A protein surface of strands and loops poses a mixed chemical problem: a binder must satisfy exposed backbone groups with hydrogen bonds, cover nonpolar side chains and accommodate nearby charges. Here that surface belongs to a minor tail protein, and the binder is a minibinder of 94 residues.

Target sequence: MTIAVNATKEALAAAYAGQATHASLHTGNPGTTGANEVSGGGYARKPLTWTPGASDGATAAAQVEFDVPAGTYTHVGLWSALTGGVFVDLYDIPTDIVMSVAGKIRVTPTYTQS

Starting binder: STLAEKMAEIKEAAANLNEALSQVTNIEAKIALFEAFQKQVAKILADVDPGNIEPAIWNTSEPDGDGDDDRRRFRIRFFLKIGDFELDTEFFFN

Folding the sequences together gives this model.
């Protein structure tokens, strides 16, 4: 089932963005609880700034950059807070990212209400 | 081998990956090729002092709004500096 009215899609996308205030990285599937979040190595969740698209139910966050230790990264998580908070959602990184040493990973979260 | 030789090996691997990506249409196969490339780079760098390695990876997706086919295109910008030698390239998965 998809929403027929673009204004309603935009309102729901804005509600999603209002909950998802921070992004995280994960070394495995976060499930529904935010499991497998990165720790150490200068890593911290990053605050997100969401900008609505035109009248299409879409929104996109500005790119964020993580400092990460060596490891393999598979998912991005979305949270309501810098620490703790509510686990809001996850995105599968299209391909696993392998960092042989500490380095930087950038992501640009997006959401579209259908 | 020297850092220059290691960078030359990595640049050759990146060129080979770009060629392979241009010949393959299946997205799962393209992903497997990139993951193999990452493993190859990790092996080449296994004995390099971490203080001489500066990697950065940008992962971007662009929605493809073709009505009945909700495919996504994405690209990965791969930056790697080892000592004074740099690679900064993009891989396209469309």
């Amino acid at each position: 089932m998809t929403i027929a009215v673009n204004a309603t899609k935009e309102a729901l996308a804005a509600a999603y963005a209002g909950q998802a205030t921070h992004a995280s990285l994960h070394t495995g599937n976060p499930g529904t609880t935010g499991a497998n979040e990165v720790s150490g190595g200068g890593y911290a969740r990053k605050p997100l700034t969401w900008t609505p698209g035109a009248s299409d139910g879409a929104t996109a966050a500005a790119q964020v950059e993580f400092d990460v230790p060596a490891g393999t990264y598979t998912h991005v998580g979305l949270w309501s807070a810098l620490t703790g908070g509510v686990f809001v959602d996850l995105y599968d990184i299209p391909t696993d990212i392998v960092m042989s040493v500490a380095g930087k990973i950038r992501v640009t979260p997006t959401y579209t209400q259908s | 081998s020297t850092l220059a030789e290691k960078m030359a090996e990595i640049k050759e691997a990146a060129a080979n990956l770009n060629e392979a990506l241009s010949q393959v249409t299946n997205i799962e196969a393209k992903i497997a090729l990139f993951e193999a490339f990452q493993k190859q780079v990790a092996k080449i760098l296994a004995d390099v002092d971490p203080g001489n390695i500066e990697p950065a990876i940008w992962n971007t997706s662009e929605p493809d709004g073709d009505g009945d086919d909700d495919r996504r295109r994405f690209r990965i910008r791969f930056f790697l500096k080892i000592g004074d030698f740099e690679l900064d390239t993009e891989f396209f998965f469309n």

Every verdict on binding comes from assessing a predicted interface, so structures and outcomes alike are computed, not measured. At the start, the binder's second helix lies against target residues T95 to V98, while its first strand pairs with the backbone of target K104 and R106. Each round makes one mutation in the template, the best binder so far.

What Q to W at position 38 produces is far weaker predicted binding. On the second helix, binder Q38 hydrogen bonds to the backbone of target D96 and V98 and rests against I97 and V98. Tryptophan yields no reliable bound arrangement, probably because its bulky ring cannot reproduce the amide's bonds.

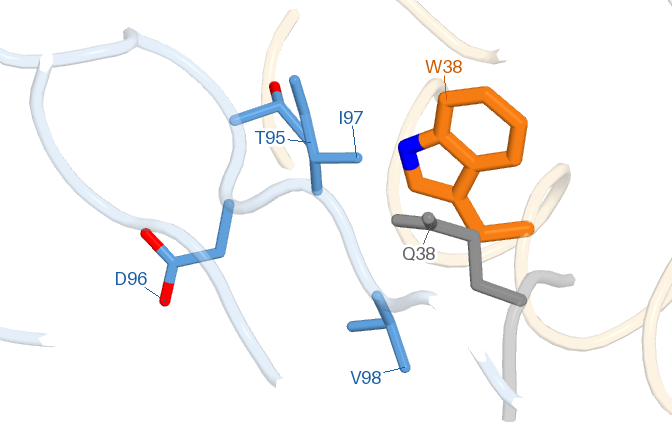
Q to W at position 38 is shown with the old side chain gray, the new one orange and target T95 to V98 blue. The close-ups each come from a single predicted structure, whose polar contacts are dashed; a bond that most other predictions lack is treated as absent in the text.

With Q to R at position 38, the binder is predicted to bind far less avidly. Again the complex cannot be modelled with confidence. Arginine can donate hydrogen bonds, but it is longer and charged, which suggests that polarity alone cannot replace glutamine's fit to the target backbone.

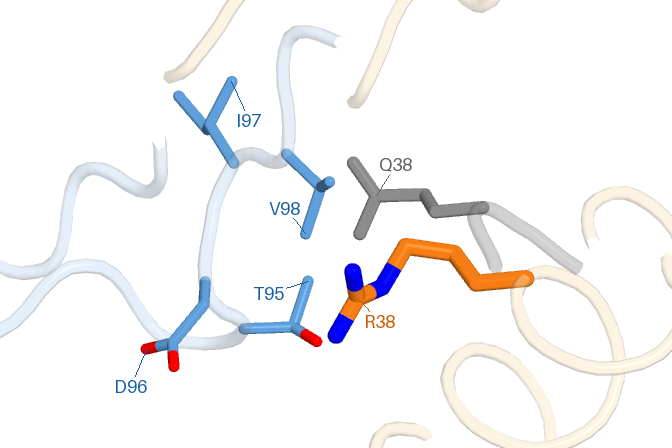
Q to R at position 38 is shown beside target T95 to V98.

As for I to A at position 31, the binder ends up binding worse in the prediction. Binder I31, on the same helix, leans on target T95. Alanine leaves the binder's placement uncertain, perhaps because a methyl group covers too little of the threonine.

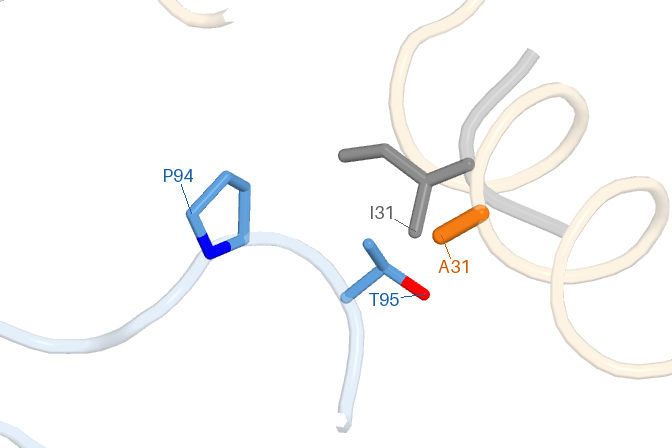
I to A at position 31 appears with target P94 and T95.

Predicted engagement of the target after A to I at position 56 intensifies greatly, and this variant becomes the template. On the first strand, alanine only grazes target K104. Isoleucine reaches target M99 and V101, and its backbone hydrogen bonds to K104. The binder also shifts, bringing its F34 onto target I97 and drawing its P55 away from target M99, V101 and A102. Added nonpolar contact and the strand preference of a beta-branched residue may both help.

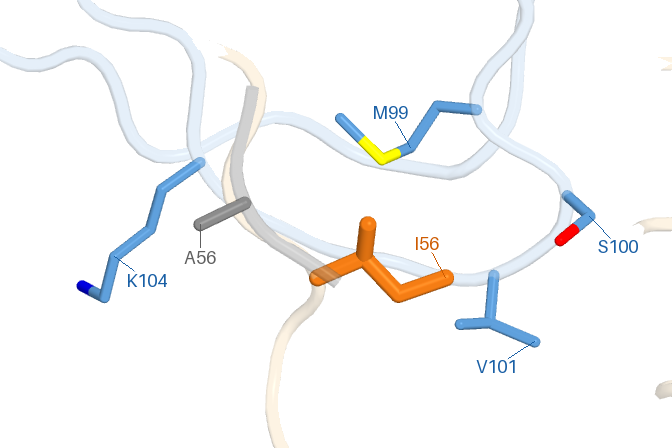
A to I at position 56 appears with target M99, V101 and K104.

For the variant with I to Q at position 57, the modelled interface binds far worse. In the template, binder I57 lies along target K104 and R106, whose charged tips sit on hydrocarbon stems. Glutamine gives no dependable complex, suggesting that this strand position needs a largely nonpolar side chain.

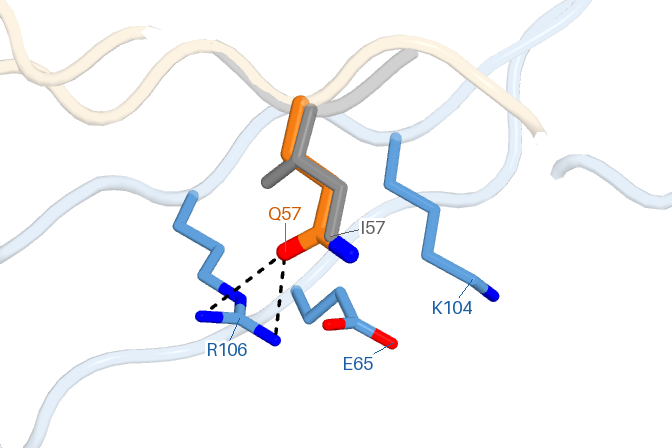
I to Q at position 57 is drawn with target E65, K104 and R106.

What I to L at position 56 produces is weaker predicted binding. Leucine settles on target K104 and R106, giving up isoleucine's contacts with M99 and V101 and its backbone bond as the binder shifts. The two side chains are the same size, so branching and strand preference may make the difference.

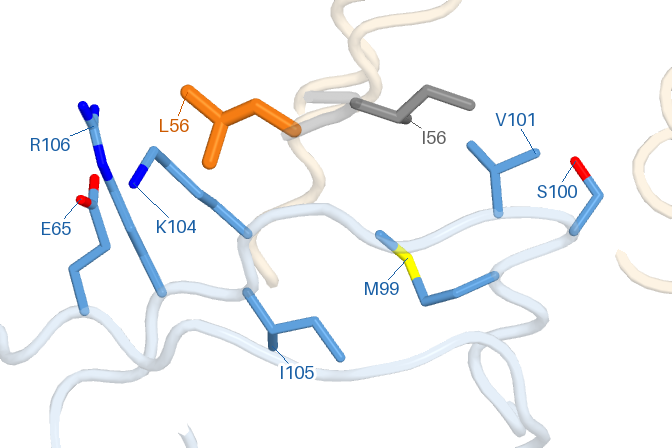
I to L at position 56 is drawn with target M99, V101, K104 and R106.

With F to L at position 74, the binder is expected to bind far less avidly. From the second strand, binder F74 spans target P94 and T95. Leucine touches only P94, and binder I56 loses target M99. A broad, flat ring probably covers this target loop better.

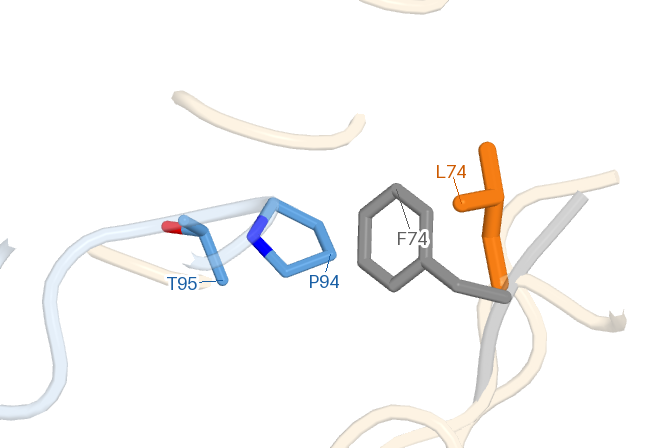
F to L at position 74 is shown beside target P94 and T95.

As for I to H at position 31, predicted binding ends up far worse. Histidine still meets target T95, now joined by binder F93, but binder F34, I53 and I56 lose target I97, V101 and M99, respectively. Together with alanine, this suggests that position 31 needs both bulk and nonpolar character.

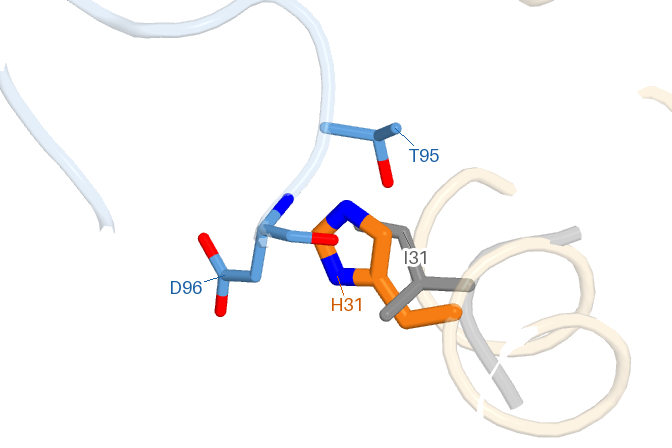
I to H at position 31 appears with target T95 and D96, the old binder overlaid on the new pose.

Computed engagement of the target after N to I at position 59 intensifies, and the template now carries both I56 and I59. Asparagine, on the first strand, hydrogen bonds to target Q63 and touches R106. Isoleucine instead nestles against target I93, P94 and I97 and forms a backbone bond with R106, so covering this nonpolar patch plausibly outweighs the lost polar contact.

The binder shifts again, placing its P50 and P55 on target V101 and taking its I56 off target M99. That contact of I56 therefore seems dispensable.

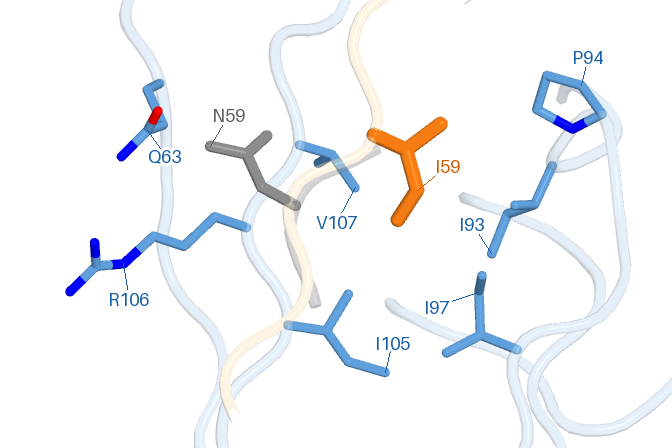
N to I at position 59 is shown among target Q63, I93, P94, I97 and R106.

For the variant with F to V at position 74, the predicted interface binds far worse. Like leucine, valine keeps target P94 but loses T95, and binder I59 also parts from target P94. Both smaller replacements point to a need for the ring's reach.

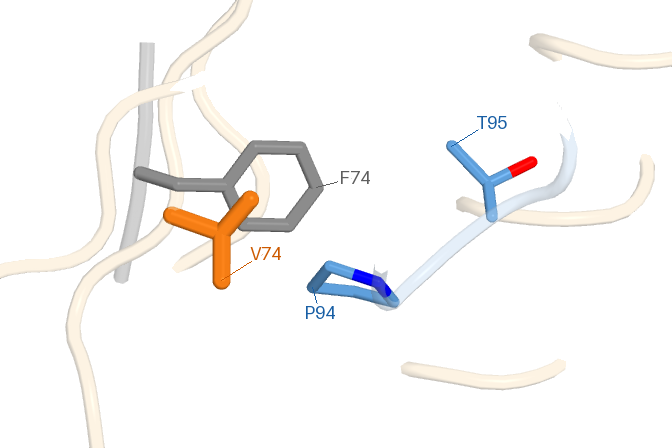
F to V at position 74 appears with target P94 and T95.

What P to D at position 50 produces is weaker modelled binding. Either residue touches target V101 from a binder loop, but with aspartate, binder P55 loses target A102 and binder I59 loses target P94 and I97. Proline's rigidity may help align the following strand, and a charge is probably a poor neighbour for valine.

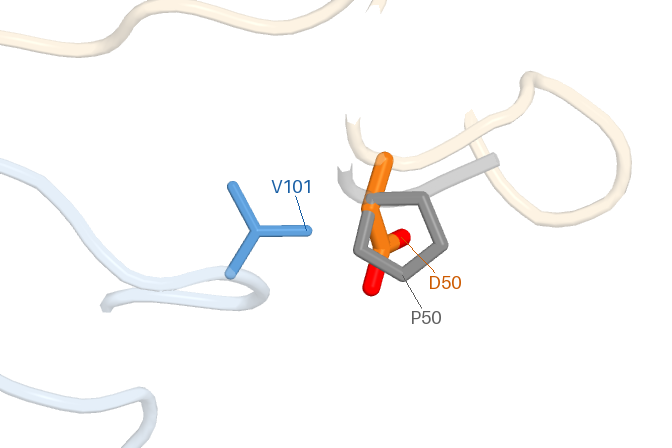
P to D at position 50 is drawn beside target V101.

With I to Y at position 57, the binder is predicted to bind about as before, and the template keeps isoleucine. Tyrosine retains the contact with target I97 and the backbone bonds to K104 and R106, while adding M99. Given the glutamine result on an earlier template, nonpolar surface seems to matter more here than exact shape.

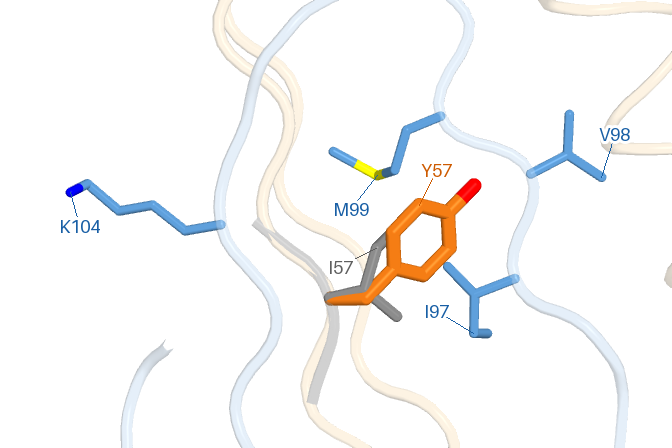
I to Y at position 57 is shown with target I97, M99 and K104.

As for F to Q at position 34, the binder ends up binding far worse in the model. Both side chains reach target T95 from the second helix, but with glutamine, binder I59 loses target P94 and binder F74 loses target T95. The ring may support the neighbouring side chains that cover this loop.

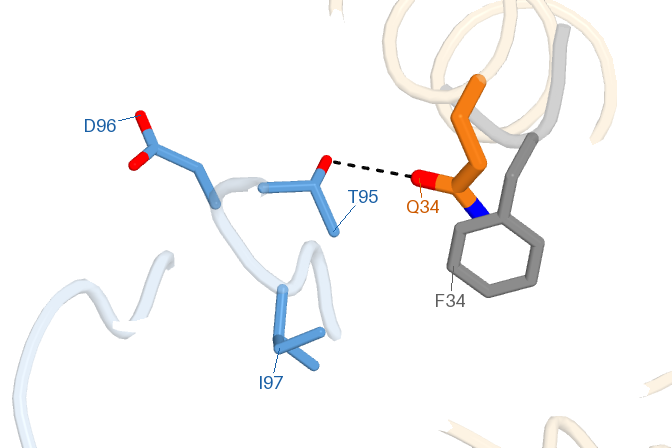
F to Q at position 34 appears with target T95, D96 and I97.

Predicted engagement of the target after Q to F at position 38 wanes sharply. No trustworthy complex emerges, and a phenyl ring cannot make glutamine's hydrogen bonds to the backbone of target D96 and V98. As with tryptophan and arginine, the likely problem is losing a well-placed amide.

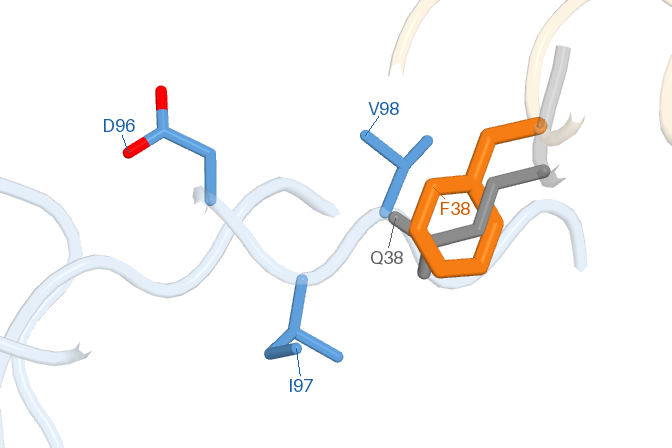
Q to F at position 38 is drawn with target D96, I97 and V98.

For the variant with E to N at position 35, the computed interface binds far worse. Binder E35, on the second helix, sits near the similarly charged target D96, so a neutral residue might seem preferable. Yet asparagine scarcely reaches target T95 and D96, and the binder shifts, with its I56 replacing its P55 on target M99 and V101. The contacts do not explain the size of the loss.

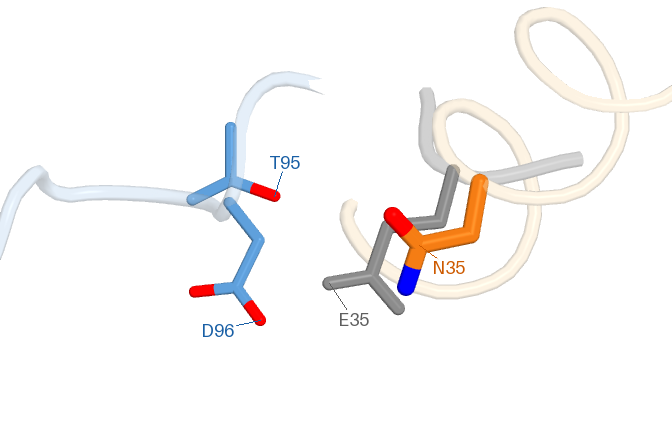
E to N at position 35 is shown beside target T95 and D96.

What P to I at position 55 produces is essentially unaltered predicted binding, and the template keeps proline. Isoleucine preserves this strand position's contacts with target M99 and V101 and its backbone bond to K104. It gives up target A102 and G103 at no apparent net cost.

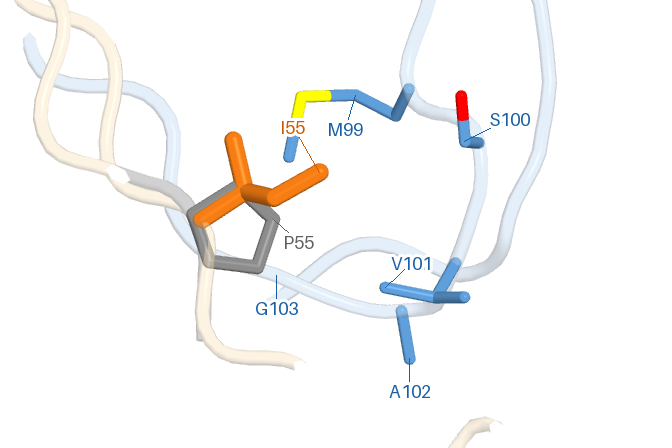
P to I at position 55 appears with target M99 to G103.

The best design carries A to I at position 56 and N to I at position 59. Its interface is confidently modelled, and its predicted binding is far better than that of the starting binder.

Final binder: STLAEKMAEIKEAAANLNEALSQVTNIEAKIALFEAFQKQVAKILADVDPGNIEPIIWITSEPDGDGDDDRRRFRIRFFLKIGDFELDTEFFFN

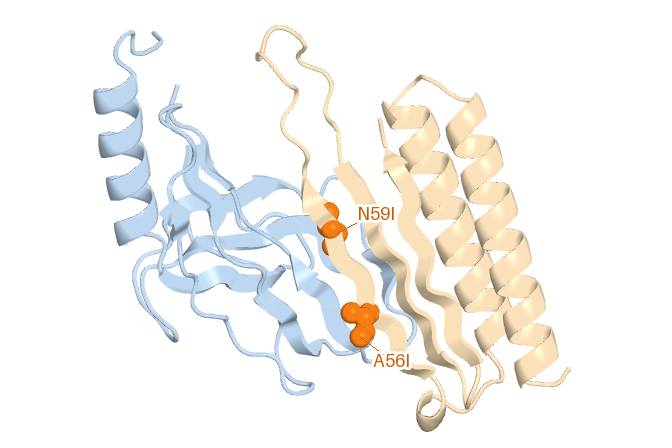
The whole final complex shows the target pale blue, the binder pale orange and the side chains that differ from the start as orange spheres.

Against this target, the predictions favor a binder strand that pairs with the backbone of target K104 and R106 and carries nonpolar side chains. Isoleucine is preferred at binder position 56, and also at 59, where it covers target I93, P94 and I97. There is more freedom at binder position 55, which accepts proline or isoleucine, and at 57, which accepts isoleucine or tyrosine. In the preceding loop, proline is favored over aspartate at position 50.

The predictions also favor bulky nonpolar cover around target P94 and T95, supplied by binder I31, F34 and F74, with binder Q38 bonding to the target backbone and binder E35 retained despite the nearby like charge. They argue against shrinking positions 31 or 74, putting polar residues such as histidine at 31 or glutamine at 34 or 57, and exchanging the amide at 38 for a larger aromatic or charged group.